Client: The target is an immunoglobulin domain-containing protein from Porphyromonadaceae.

Target sequence: MKKKILLIMMLFITLSGNYKEEVKAASSLVFMETLSSTATSGPPEFSIPPKDITVKEGAVTTITTQITGTYPIKVAVYHDGEFINKAPWVTITTNQNIVAIVIKDTKVEHAGVYEIKALNDYGLTSATCKLTVTEN

Starting minibinder: DEDEDEEELDRLAAAAATDESRERLIRLIIERYERSTDPERRRRIARRLVRYAEAYPDDNFLVDVNGSNGAEEEEAA

Structure prediction before any mutation:
Amino acid sequence: MKKKILLIMMLFITLSGNYKEEVKAASSLVFMETLSSTATSGPPEFSIPPKDITVKEGAVTTITTQITGTYPIKVAVYHDGEFINKAPWVTITTNQNIVAIVIKDTKVEHAGVYEIKALNDYGLTSATCKLTVTEN
Amino acid sequence: DEDEDEEELDRLAAAAATDESRERLIRLIIERYERSTDPERRRRIARRLVRYAEAYPDDNFLVDVNGSNGAEEEEAA
Repeated sequence: MKKKILLIMMLFITLSGNYKEEVKAASSLVFMETLSSTATSGPPEFSIPPKDITVKEGAVTTITTQITGTYPIKVAVYHDGEFINKAPWVTITTNQNIVAIVIKDTKVEHAGVYEIKALNDYGLTSATCKLTVTEN
Repeated sequence: DEDEDEEELDRLAAAAATDESRERLIRLIIERYERSTDPERRRRIARRLVRYAEAYPDDNFLVDVNGSNGAEEEEAA
């Protein structure tokens, strides 16, 4: 029953931008909840952890990670122990469960350790990576 | 000890009136979580932090994973 309902909902979504009938709130909500329950439950996990990266001064830096767990999931990002979610030199974006930390004009002082902290109702998990900046 | 932490967090949350004070509260709560060794206290702190962040979604100091609110955007179309 649930699997057929999910398949029907996904078919409606893929057929067109026809948001009206097939995405009625209850049906769309069941689809999203089903996707969440097939991922993982409990504290968040970094299914793809961030990796160390080296960039040239002035280049764009993108640090990516994939996070799974029970929603809602919140993310805090630190640079060398300093909270940077609202820093003007960084942009943090998400697409589904992928989080990207973007520095559009990387400077030498942006080098260091980046710590990504993910939390949900069950707990908090952290992952780190190192950004190395080579001077021009 | 555990009840003291929750009362302190409730008091600070009630007093937080600015973006700066809310950001500081978030950092304090995360620090308290990381210092705790009791699994039940850690879970209570995490749950409290998530609920606090949900109460102030416009502040942008915690980033939501899967941040799409498709229902609103669908309604706008």

Consultant: Every structure and effect here is a computed prediction, with no lab measurement behind it.

Client: What do the binder replacements p.Leu49Ala, p.Glu54Pro and p.Phe61Tyr do to the interaction?

Consultant: They loosen it greatly in the prediction, so the starting design remains the parent sequence. Binder position 54 loses its salt bridge to target Lys74, and the pose shifts, moving binder residue 61 from target Asn85 and Lys86 to Lys74 and Thr94. Proline may distort the third helix, and alanine offers target Leu119 less surface, but these effects cannot be separated.

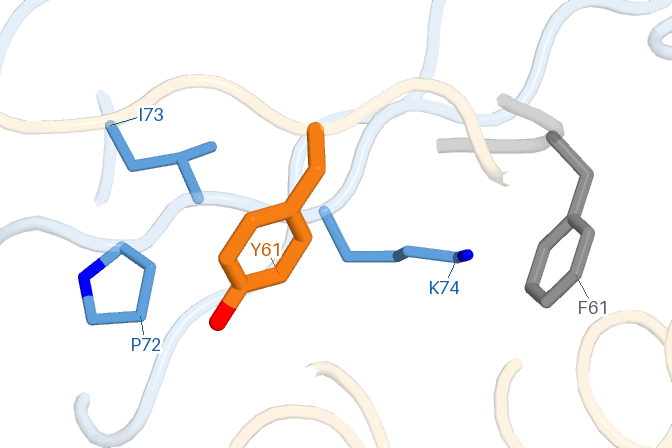
Binder p.Phe61Tyr, old binder overlaid on the new pose, with the old side chain gray, the new orange, and target Pro72, Ile73 and Lys74 blue. Here and below, any dashes link polar atoms that lie close in one sampled model; a bond that most other predictions lack is treated as absent in the text.

Client: Are p.Arg24Ala, p.Phe61Leu and p.Leu62Phe likely to strengthen binding?

Consultant: Yes, likely, and this becomes the parent sequence. In the binder's loop, Leu62 touches target Lys74 and Ala76, while Phe62 also reaches Val75 and Leu119. The ring plausibly covers these strands better, though it cannot take sole credit. Binder Leu61 keeps a backbone hydrogen bond to target Asn85, and binder position 24 makes no lasting contact.

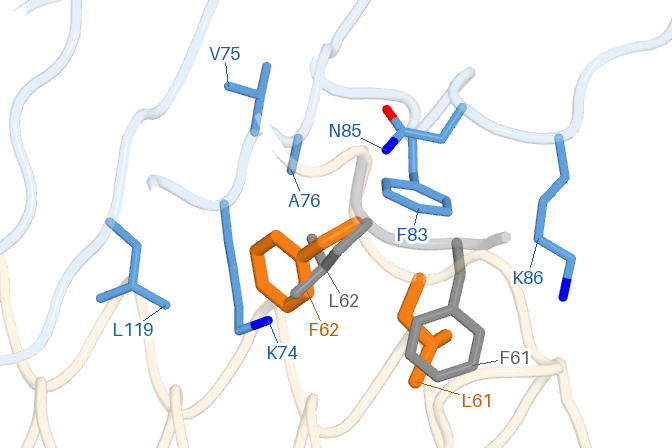
Binder p.Leu62Phe and p.Phe61Leu with target Lys74, Val75, Ala76, Asn85 and Leu119.

Client: What is the net effect of p.Arg27Glu, p.Val63Leu and p.Val65Ala?

Consultant: A predicted net loss in binding. Binder Ala65 gives up valine's packing against target Tyr71, Ile73 and Asn97, and new backbone hydrogen bonds apparently fail to compensate. Binder Leu63 adds contact with target Asn85, while binder residue 27 switches its hydrogen bond from target Gly81 to Tyr78.

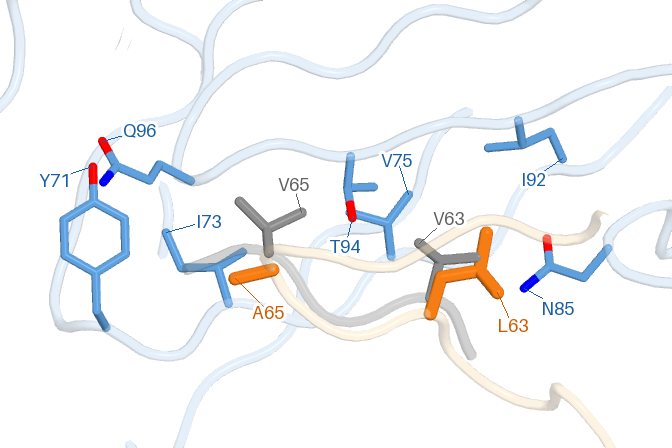
Binder p.Val65Ala and p.Val63Leu with target Tyr71, Ile73, Asn85 and Ile92.

Client: What do p.Val63Leu and p.Val65Ala do alongside p.Arg47Lys instead?

Consultant: They loosen the modelled interaction again. Binder Lys47 rests against target Asp121 as arginine does, while binder Ala65 again loses valine's packing. The shared pair of loop replacements is therefore the likely cause.

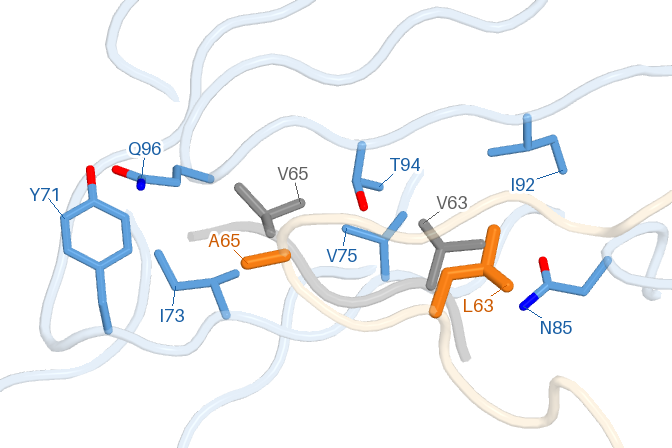
Binder p.Val65Ala and p.Val63Leu with target Ile73, Val75, Thr94 and Gln96.

Client: Is p.Glu73Ser likely to strengthen binding?

Consultant: No, it is predicted to be neutral. This position near the binder's end has no stable contact with the target as either residue.

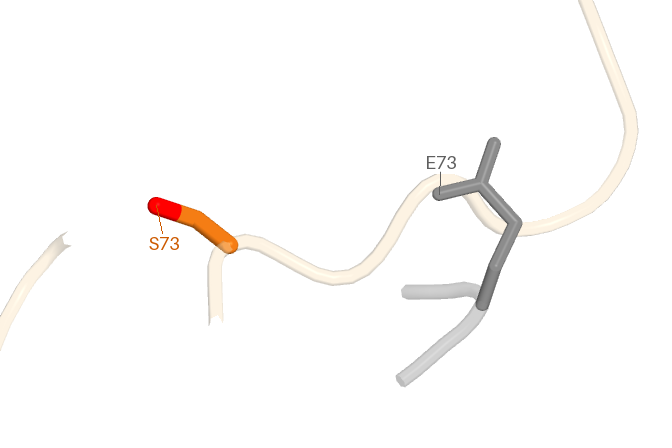
Binder p.Glu73Ser, old binder overlaid on the new pose, with no target residue close enough to draw.

Client: What is the net effect of p.Leu49Tyr, p.Asp59Asn and p.Val65Gln?

Consultant: A large predicted loss, with no reliable pose to interpret. In the parent sequence, binder Leu49 lies against target Leu119, and binder Val65 against target Tyr71 and Ile73. Bulky tyrosine and polar glutamine may suit these hydrophobic sites poorly. The part played by binder Asn59 is unknown.

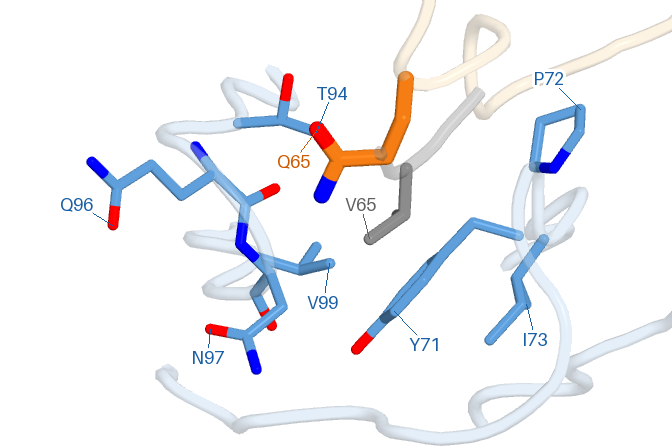
Binder p.Val65Gln, overlaid on the parent's pose, with target Tyr71, Ile73 and Asn97.

Client: What does p.Ala46Tyr do to the interaction?

Consultant: It loosens it sharply in the prediction, leaving the binder's placement uncertain. Binder Ala46, in the third helix, sits against target Gly123. Alanine facing glycine lets two backbones approach closely, which probably leaves no room for a ring.

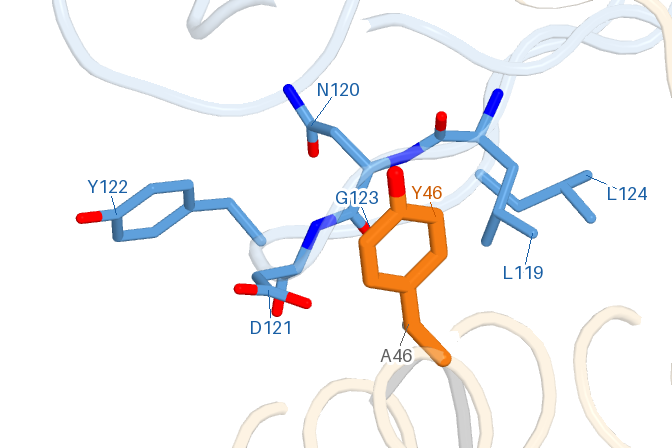
Binder p.Ala46Tyr, overlaid on the parent's pose, with target Tyr122, Gly123 and Leu124.

Client: Is p.Leu61Ala likely to strengthen binding?

Consultant: No, it is expected to weaken it. Binder Ala61 keeps the backbone bond to target Asn85 and even touches Lys86, so the contacts do not explain the loss.

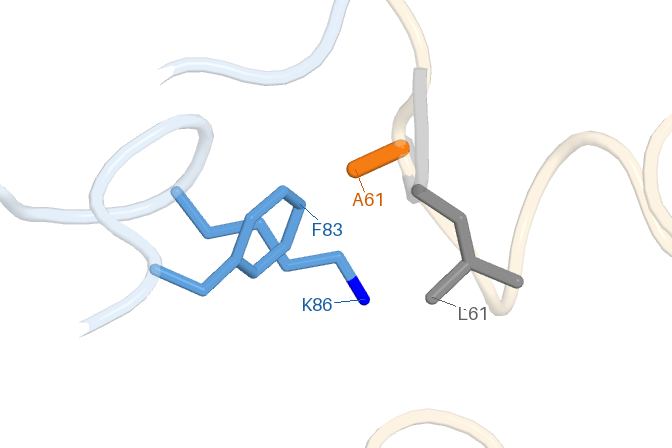
Binder p.Leu61Ala with target Phe83 and Lys86.

Client: What is the net effect of p.Val63Ile?

Consultant: No net effect is predicted, so valine stays. Binder Ile63 preserves the backbone pairing with target Val75 and the packing against Ile92, and also reaches Asn85. Both side chains are beta-branched and suit an extended backbone, which may explain the tolerance.

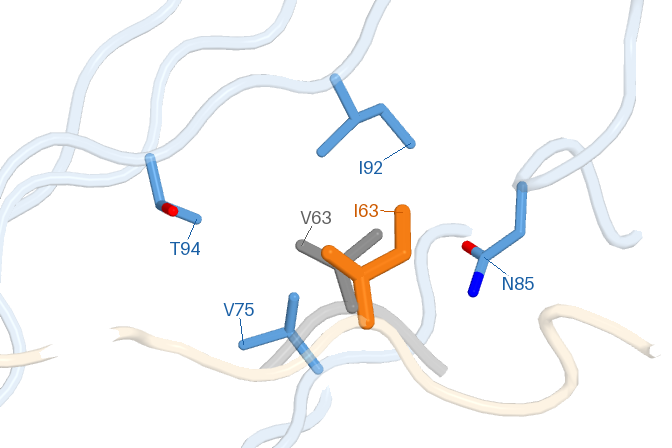
Binder p.Val63Ile with target Val75, Asn85 and Ile92.

Client: What do p.Asp3Glu, p.Asn60Gly and p.Leu61Phe do to the interaction?

Consultant: Nothing notable; the modelled interaction holds, and the parent sequence is unchanged. Binder position 3 has no lasting target contact, and position 60 only grazes the surface. Binder Phe61 adds packing against target Phe83 and Lys86 without evident benefit.

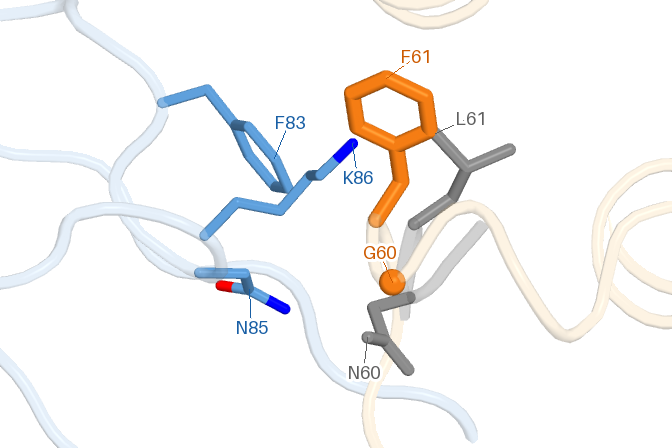
Binder p.Leu61Phe and p.Asn60Gly with target Phe83, Asn85 and Lys86.

Client: Is p.Arg27Lys likely to strengthen binding?

Consultant: No, it is predicted to be neutral and is not kept. Either long, positive side chain can donate a hydrogen bond from the binder's second helix to the backbone of target Gly81.

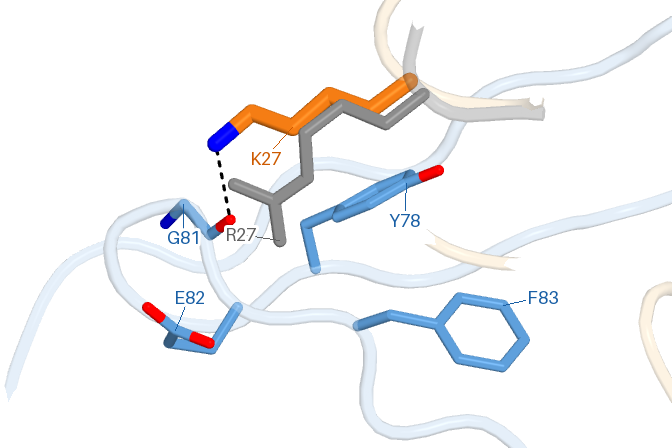
Binder p.Arg27Lys with target Tyr78, Gly81, Glu82 and Phe83.

Client: What is the net effect of p.Asp19Phe, p.Leu49His and p.Phe62Tyr?

Consultant: A large net loss in computed binding. Binder position 19 forfeits its salt bridge with target Lys86. Target Leu119 loses contact with the ring at binder position 62 and faces a more polar histidine at 49. Any of these could contribute.

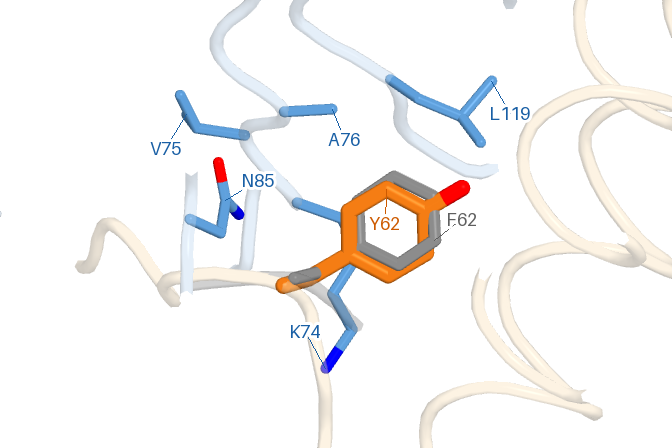
Binder p.Phe62Tyr with target Lys74, Val75, Ala76 and Leu119.

Client: What does p.Phe62Tyr do alone?

Consultant: It loosens the predicted interaction, though less than the previous step does. Binder Tyr62 touches the same target residues as phenylalanine, including Leu119. The added hydroxyl may be costly to bury against this largely nonpolar patch.

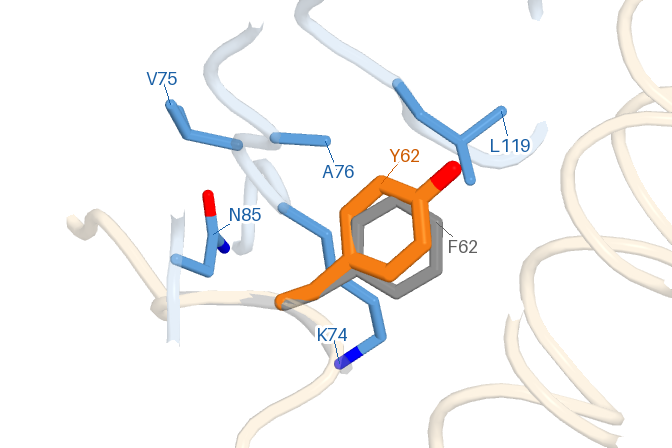
Binder p.Phe62Tyr with target Lys74, Ala76, Asn85 and Leu119.

Client: Is p.Arg47Tyr likely to strengthen binding?

Consultant: No, the prediction is neutral, so arginine stays. Binder Tyr47 still lies against target Asp121, and binder Arg51 forms a salt bridge to that aspartate, perhaps making up for the removed charge.

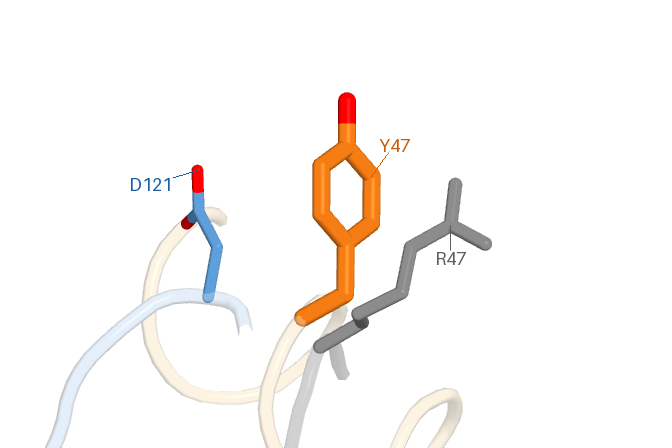
Binder p.Arg47Tyr with target Asp121.

Client: What is the net effect of p.Glu23Leu, p.Leu49Tyr and p.Glu54Asp?

Consultant: A large predicted loss, with no dependable pose. Leucine cannot keep binder Glu23's salt bridge to target Lys86, and aspartate shortens binder position 54's reach toward target Lys74. Binder Tyr49 recurs from an earlier large loss, suggesting crowding at target Leu119, but neither step isolates it.

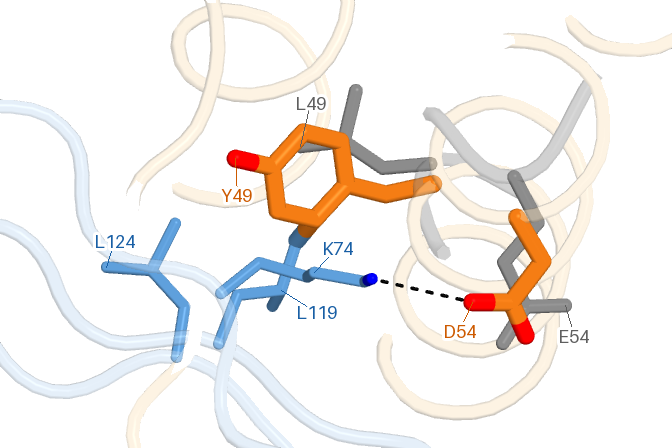
Binder p.Leu49Tyr and p.Glu54Asp, overlaid on the parent's pose, with target Lys74, Leu119 and Leu124.

Client: What do p.Ile30Leu, p.Leu61Phe and p.Val65Leu do to the interaction?

Consultant: They loosen it in the model. Binder Leu30 still meets target Lys117 and Leu124, and binder Leu65 adds target Ile67 and Thr94 to its neighbours, so lost contacts are no explanation. Since binder Phe61 is tolerated in an earlier step, losing beta-branching at 30 or 65 may be the cost.

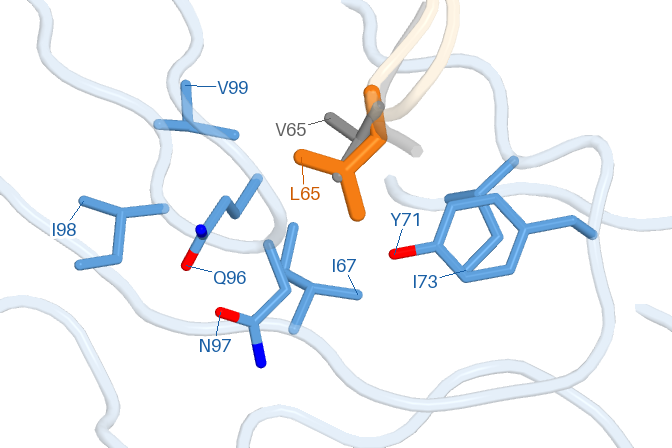
Binder p.Val65Leu with target Ile67, Tyr71, Ile73 and Asn97.

Client: Is p.Asp59Trp likely to strengthen binding?

Consultant: Yes, a gain is predicted, and this becomes the parent sequence. Binder Asp59 has a backbone hydrogen bond to target Lys86, whereas Trp59 only brushes that residue. Nearby, binder Leu61 now settles against target Phe83. The benefit may come indirectly from the loop's shape, as tryptophan's own contacts do not explain it.

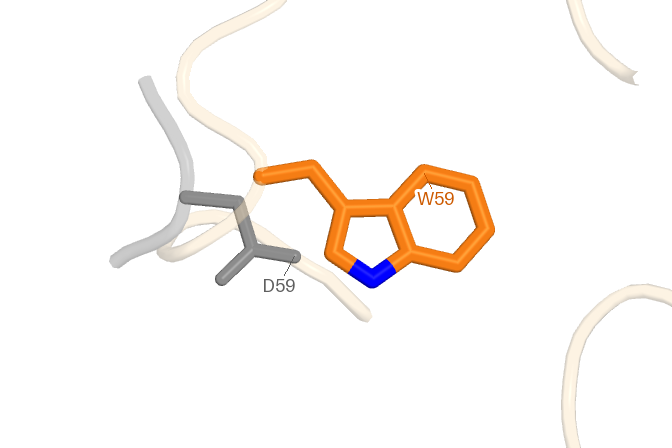
Binder p.Asp59Trp, with no target residue close enough to draw.

Client: Which design is best overall?

Consultant: The one carrying p.Arg24Ala, p.Asp59Trp, p.Phe61Leu and p.Leu62Phe. It has a confidently modelled interface and is predicted to bind far better than the start.

Final sequence: DEDEDEEELDRLAAAAATDESREALIRLIIERYERSTDPERRRRIARRLVRYAEAYPDWNLFVDVNGSNGAEEEEAA

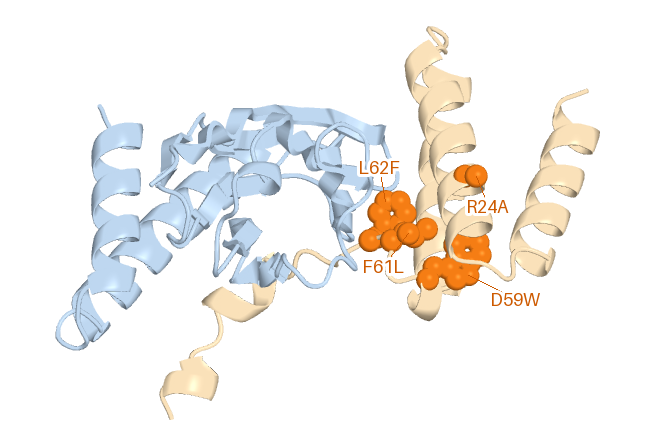
The whole final complex, target pale blue and binder pale orange, with side chains that differ from the start as orange spheres.

Client: What does this target want from a binder?

Consultant: The predictions favor two helices lying against the target and a loop that pairs with one of its strands. In that loop, binder Val63 and Val65 make backbone bonds with target Val75 and Ile73. Position 63 accepts valine or isoleucine, and valine looks safest at 65, although its alternatives appear only in combinations. Phenylalanine is favored at binder position 62, spanning target Lys74 to Ala76 and Leu119. Binder position 61 takes leucine or phenylalanine, and 59 does better with tryptophan than aspartate.

On the helices, the favored design has small Ala46 against target Gly123, Leu49 and Val50 against target Leu119, and Ile30 and Tyr33 against target Leu124. Around this hydrophobic centre, binder Asp19, Glu34, Glu54 and Asp64 pair with the target's lysines. Binder position 27 tolerates lysine, and 47 tolerates tyrosine.

The predictions argue against a large ring at binder position 46, alanine at 61 and tyrosine at 62. Less directly, they discourage replacing binder Leu49, putting proline in the third helix or removing acidic side chains that face target lysines. Extra contacts alone do not guarantee a predicted gain.